The target is a YhcH/YjgK/YiaL family protein from Enterobacterales.

Target sequence: MIICDQQDWGREKYALHPIIHQAIDYISTTDFTAMATGKYDIIPGKMFCLLQEFTTEPAEERLAESHFQFVDIQYLLQGEETIGVARGSRNNTVIEDKSEHHDIVFYRDIQNESFISLTPGMFAVFFPEDLHRPCCQSQGQSFIRKAVIKIHISLFTDC

Starting minibinder sequence: GKKRKIPENVRKAFEEFVEKNKESFERGIKRAKKAKSEEERERIKDNFKDSDLFEAIYADPEMDELLEKEGVTFEEVIELADEYIEKEKKK

The predicted pose of the binder on its target:
Amino acid sequence: MIICDQQDWGREKYALHPIIHQAIDYISTTDFTAMATGKYDIIPGKMFCLLQEFTTEPAEERLAESHFQFVDIQYLLQGEETIGVARGSRNNTVIEDKSEHHDIVFYRDIQNESFISLTPGMFAVFFPEDLHRPCCQSQGQSFIRKAVIKIHISLFTDC
Amino acid sequence: GKKRKIPENVRKAFEEFVEKNKESFERGIKRAKKAKSEEERERIKDNFKDSDLFEAIYADPEMDELLEKEGVTFEEVIELADEYIEKEKKK
Repeated sequence: MIICDQQDWGREKYALHPIIHQAIDYISTTDFTAMATGKYDIIPGKMFCLLQEFTTEPAEERLAESHFQFVDIQYLLQGEETIGVARGSRNNTVIEDKSEHHDIVFYRDIQNESFISLTPGMFAVFFPEDLHRPCCQSQGQSFIRKAVIKIHISLFTDC
Repeated sequence: GKKRKIPENVRKAFEEFVEKNKESFERGIKRAKKAKSEEERERIKDNFKDSDLFEAIYADPEMDELLEKEGVTFEEVIELADEYIEKEKKK
């Protein structure tokens, strides 16, 4: 997992894969202020943006999740969000396994969880099996808008 | 623009999707019922529709393909979800 700020991106992007550059370029060249929530294709079937809204909740009310076929870029557009994060572990208790058809597994309690706080323009990159508990409140309830870019792992293996 | 009638095959597929994901929906409904205020209940319902349900639908390959094929918007999916939630409130 990687934590970045758009203000520092130009200085740090040399360390990241070109496909991640393409996803951040989409975000930085898109005016989200007038867009409706929904799915927006970037590369059909392989890369798309989920424009979402949420009112943050206490972390104990949120489930943690992992994905297997997609990389998540969670880019905060508005509000304040805290995300619980952990390394993938086989010792975590699965609440619901929807990996076969929906590319997601849910967890309630996860080991060695850390919390990262995002403000608008910050983003986090979650690789497959990285654990993340999104939409947690920071100092209280916050309305948020975020762009979640889903990137199919096959785009990273092209040579 | 004007709202259109959601295609019947999409409506039927949504009902089947909900049935296949019954545990996730029941968990969301239980959470809403335990809310301590009407404001909290509505927030929980809105959060479910705008994030968790939304992600589950577009993660389902059959639903994702069907919605794209029929030109169904996210707003129309929310209408289907609202209809389902309202029906469950009457039980």

All structures and binding outcomes here are computed predictions, not measurements.

The first variant is A59M, in the binder's second helix, where Ala59 rests against the target's His102. Think of it as a predicted upgrade to binding, and it becomes the template, the design on which further mutations are made. Met59 keeps His102 and also reaches the target's Phe48, Phe70 and Lys150, while binder Glu55 trades its contacts with target Gln52 for a salt bridge to Lys150. The long, flexible side chain probably fills a largely aromatic pocket that alanine leaves empty.

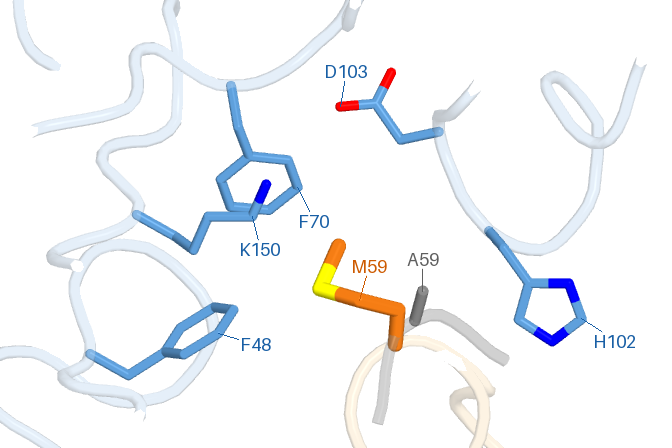
A59M, with the old side chain in gray, the new one in orange, and target Phe48, Phe70, His102 and Lys150 in blue. Only one of the repeated predictions is pictured each time, with dashes for its possible hydrogen bonds; some don't hold up in repeat predictions, and the text doesn't count them.

D50Q, on the same helix, replaces an aspartate that only grazes the target's Gln52 and Glu53. Per the run, it appears neutral for predicted binding, and the template stays. Gln50 brushes the same residues and target Thr37, while binder Ser24 loses its hydrogen bond to target Glu96. Removing a negative charge near Glu53 seems to buy little when the contact is so light.

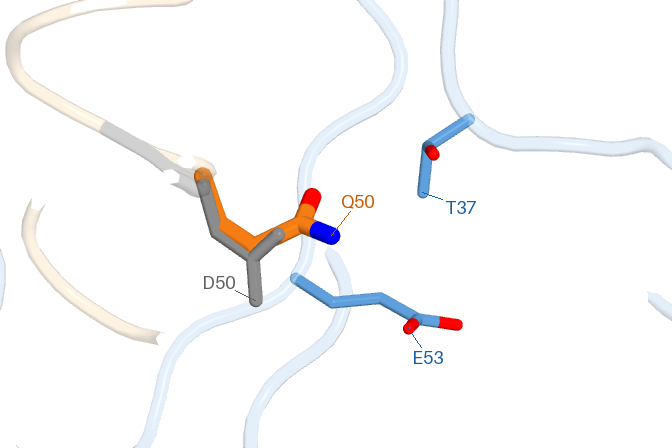
D50Q beside target Thr37 and Glu53.

N47I changes a second-helix asparagine that lies against target Phe54 and Thr55, hydrogen-bonding to the Thr55 backbone and to Glu57. Relative to the template, it is predicted to bind far worse. Ile47 merely skims Glu57, and a few new contacts elsewhere do not compensate. Isoleucine cannot make those hydrogen bonds, and its branched shape may fit poorly so close to the target.

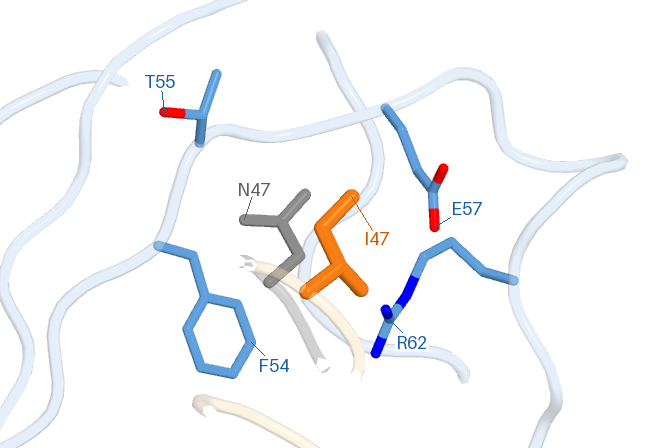
N47I with target Phe54, Thr55, Glu57 and Arg62.

M59L swaps out the methionine seated among target Phe48, Phe70, His102 and Lys150. Taken on its own, it appears to disfavor binding in the model. Leu59 holds only His102, as alanine did. Leucine is similarly hydrophobic but shorter and branched, so the likely problem is reach.

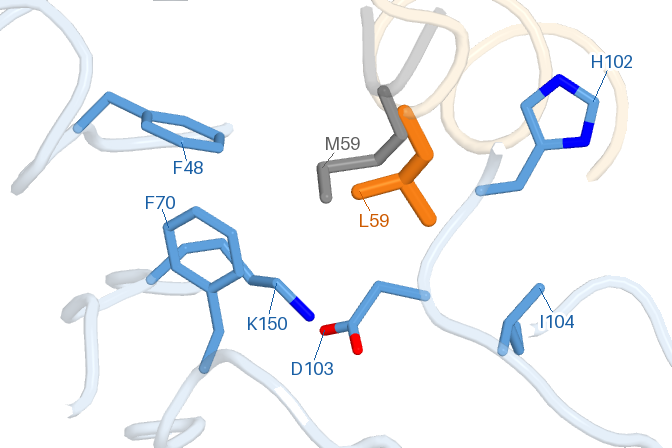
M59L among target Phe48, Phe70, His102 and Lys150.

M59K puts lysine in place of that same pocket-filling methionine. Think of this one as a large downgrade to expected binding. The binder can no longer be placed reliably, so there are no new contacts to read. Lysine has the length, but would presumably bury a positive charge among aromatic rings and beside the target's Lys150.

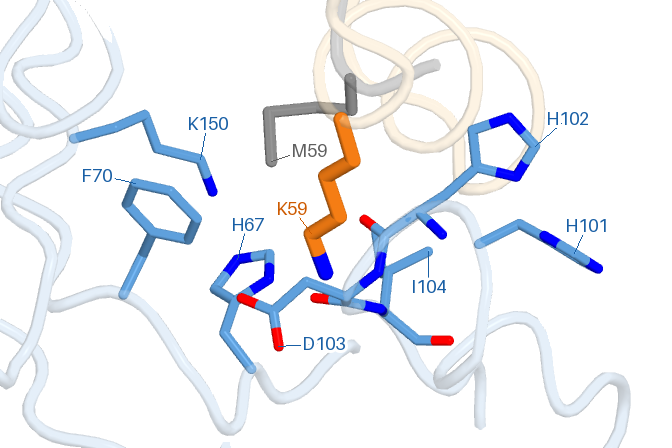
M59K laid onto the template's pose, near target His67, Phe70, His102 and Lys150.

M59F offers an aromatic ring where Met59 meets the target's Phe48 and Phe70. Going by the run, it appears to compromise predicted binding severely. Phe59 keeps all of methionine's partners and adds target Asp103, so its own contacts do not explain the result. However, binder Phe54, Tyr58 and Asp64 lose their packing against target Thr37, Gly38 and Lys39, respectively. The rigid ring may fit only by displacing the neighboring interface.

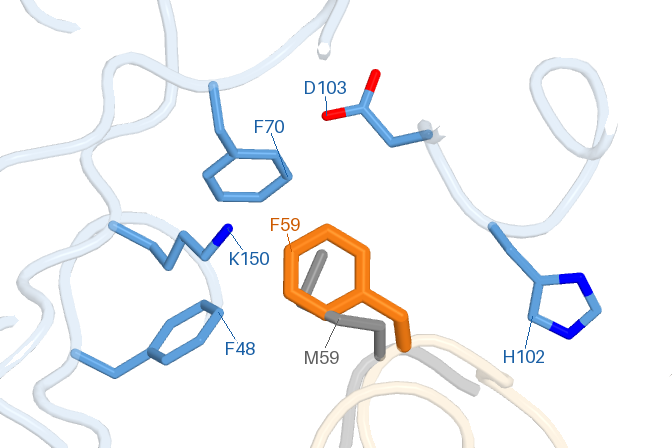
M59F with target Phe48, Phe70, His102, Asp103 and Lys150.

N47F+D50F replaces both the asparagine bonded to target Thr55 and Glu57 and the aspartate skirting target Gln52 and Glu53. Relative to the template, the pair is expected to bind worse. Both rings lean on the target's Phe54; Phe47 also meets its Arg62 and Cys135, and Phe50 makes a backbone hydrogen bond to Gln52. The added packing may not repay the bulk and the lost Asn47 hydrogen bonds, though neither mutation can be blamed separately.

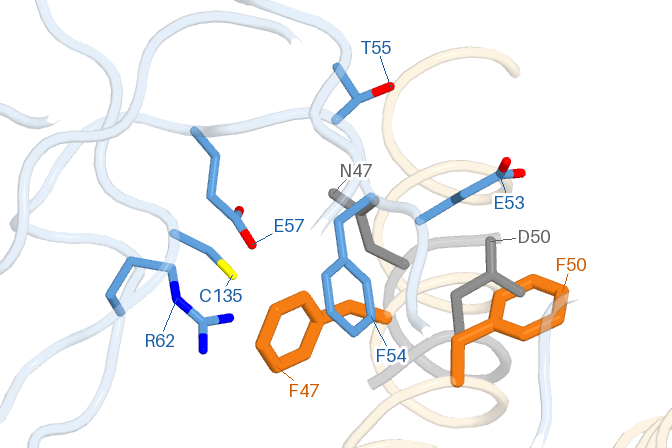
N47F+D50F facing target Glu53, Phe54, Thr55, Glu57, Arg62 and Cys135.

N47G removes the Asn47 side chain altogether, with its hydrogen bonds to target Thr55 and Glu57. Taken on its own, it appears to favor modelled binding, and the template now carries A59M+N47G. Gly47 has only glancing contact with target Phe54, and binder Arg43 comes off Thr55, but binder Asp50 gains a backbone hydrogen bond to target Gln52. A small residue probably lets the helix settle against the target strand. That suggests isoleucine's trouble lies more in its shape than in the missing hydrogen bonds.

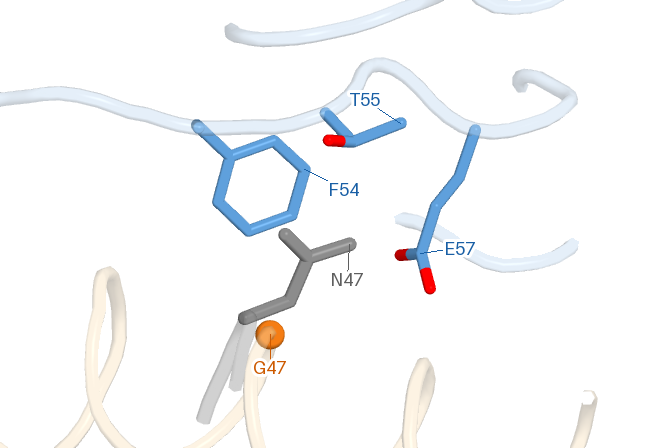
N47G next to target Phe54, Thr55 and Glu57.

M59N brings a short amide to the site where methionine touches target Phe48, Phe70, His102 and Lys150. Think of it as a steep predicted downgrade. No dependable binding arrangement emerges. Asparagine is probably both too short to fill the pocket and too polar for its lining.

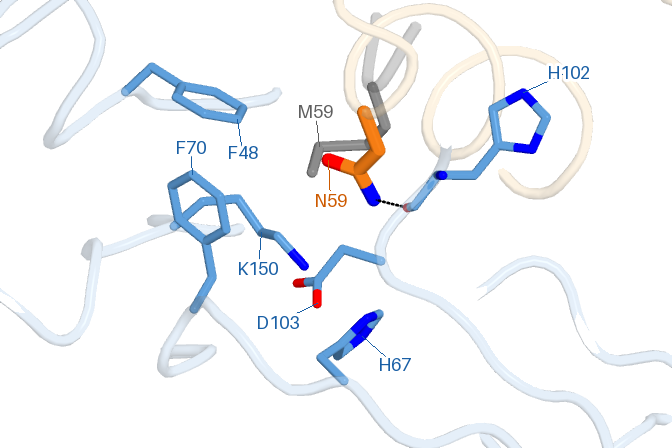
M59N with target Phe48, His67, Phe70, His102 and Lys150.

R43E reverses the charge of a second-helix arginine that forms a salt bridge with target Glu57. Per the run, it appears to weaken computed binding greatly. The model cannot settle on a complex. With the target's Glu61 also nearby, the likely cause is that attraction to an acidic patch turns into repulsion.

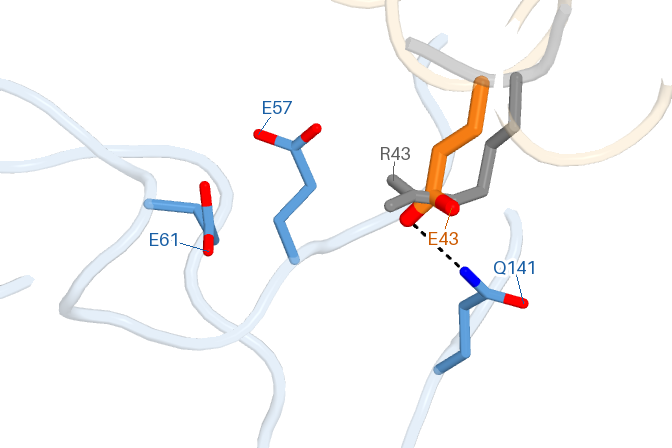
R43E near target Glu57, Glu61 and Gln141.

K34N+E55S alters Lys34, in the first helix with no consistent target contact, and Glu55, in the second helix near the like-charged target Glu65. Against the template, this variant is predicted to bind far worse. Its position on the target becomes uncertain. Serine would ease the repulsion but could not make the salt bridge to target Lys150 that appears with A59M. That is a plausible cost, although the two mutations are not separated here.

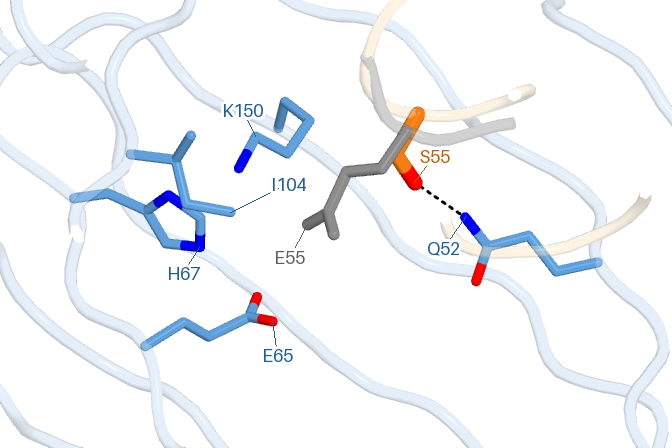
E55S, from K34N+E55S, with target Gln52, Glu65, His67 and Lys150.

E55R changes only that glutamate, offering an opposite charge to the neighboring target Glu65. On its own, it appears to disfavor binding strongly in the prediction. Again there is no trustworthy pose. Arginine may be too large here, or be repelled by target Lys150, so a nearby like charge is not reason enough to reverse a residue's sign.

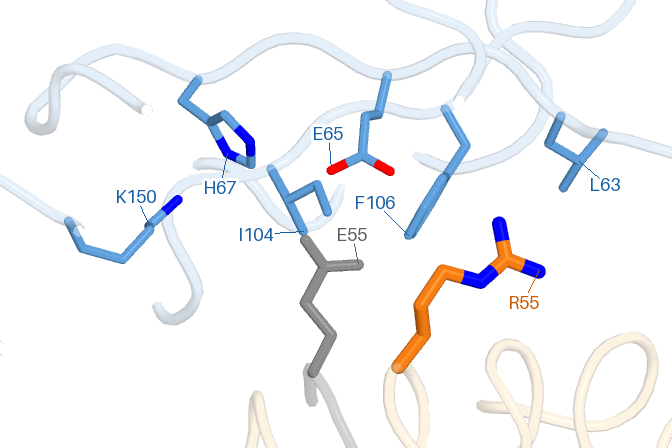
E55R among target Glu65, His67, Ile104, Phe106 and Lys150.

D50Y places a large ring where Asp50 makes its backbone hydrogen bond to target Gln52. Think of it as a downgrade to modelled binding. Tyr50 keeps that bond and binder Ser51 gains one to target Arg62, but binder Glu55 now lies near another acid, target Asp72. That repulsion may contribute, though the contacts give no clear explanation.

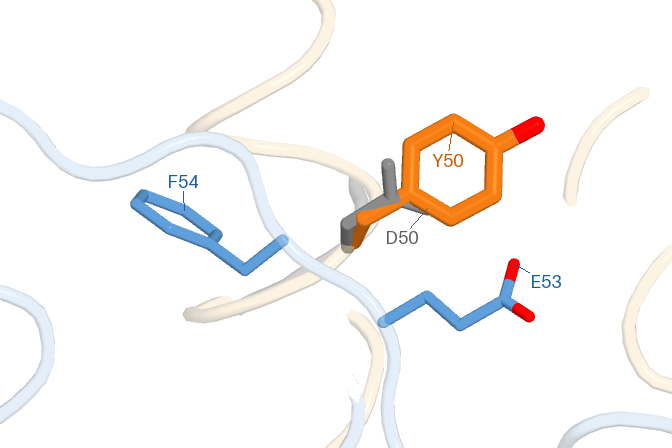
D50Y beside target Glu53 and Phe54.

F17V shrinks a first-helix phenylalanine that makes only faint contact with target His102. According to the run, it appears to compromise predicted binding badly. The binder has no well-defined placement, which is hard to attribute to so small a contact. Phe17 may instead support the packing of the binder's own helices.

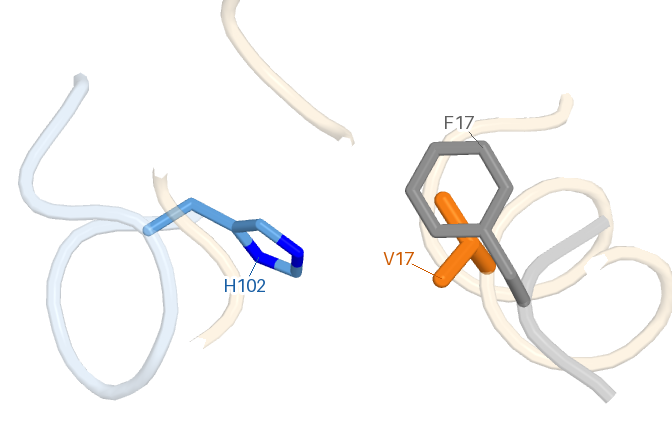
F17V with target His102.

G47A+D50Q adds a methyl group where Gly47 grazes target Phe54, and replaces the aspartate whose backbone bonds to target Gln52. Relative to the template, it is predicted to bind better, and both mutations are kept. Ala47 sits against Phe54, Gln50 retains the backbone bond, and binder Arg43 adds packing to its salt bridge with target Glu57. The earlier neutral result for D50Q hints that alanine supplies the gain, but that template still has Asn47, so the credit stays with the pair.

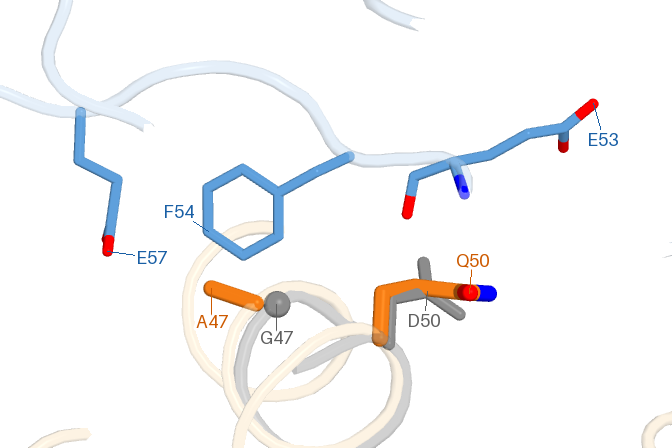
G47A+D50Q facing target Glu53, Phe54 and Glu57.

The best design overall is G47A+D50Q+A59M, which is predicted to bind far better than the start and has a confidently modelled interface.

Final sequence: GKKRKIPENVRKAFEEFVEKNKESFERGIKRAKKAKSEEERERIKDAFKQSDLFEAIYMDPEMDELLEKEGVTFEEVIELADEYIEKEKKK

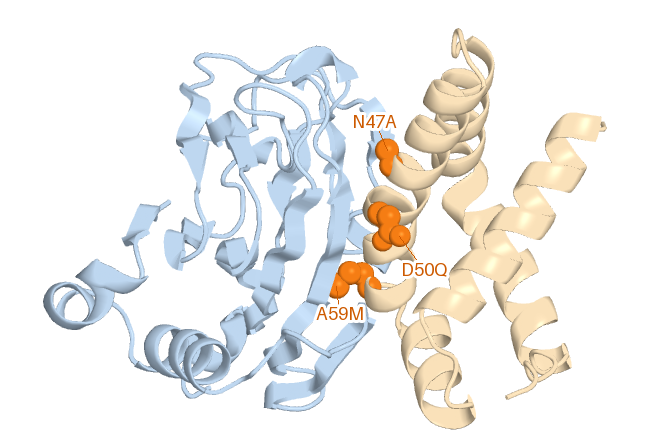
The whole final complex, with the target in pale blue, the binder in pale orange, and the side chains changed by G47A+D50Q+A59M as orange spheres.

The predictions favor a binder whose second helix lies close along the target's strands, with a long, flexible, nonpolar side chain at position 59 reaching target Phe48, Phe70, His102 and Lys150. Methionine suits this pocket best, ahead of the shorter, branched, aromatic, polar and charged alternatives tried. Position 47 does best small, as glycine or alanine, beside target Phe54. Position 50 bonds through its backbone and accepts aspartate or glutamine, whereas variants with a ring there fare worse. The binder's Phe54 and Tyr58, never varied, supply aromatic packing around target Gly38 and Leu50.

Around that core, the predictions favor positive charge facing the target's acids: binder Arg43 pairs with Glu57, and the untested Arg31 and Arg27 with Glu57 and Glu61, and with Glu96, respectively. They also favor keeping binder Glu55 opposite target Lys150, and a large hydrophobic residue at position 17 despite its slight contact. The things to avoid are bulk at binder positions 47 and 50, charge reversal at 43 or 55, and polarity at 59.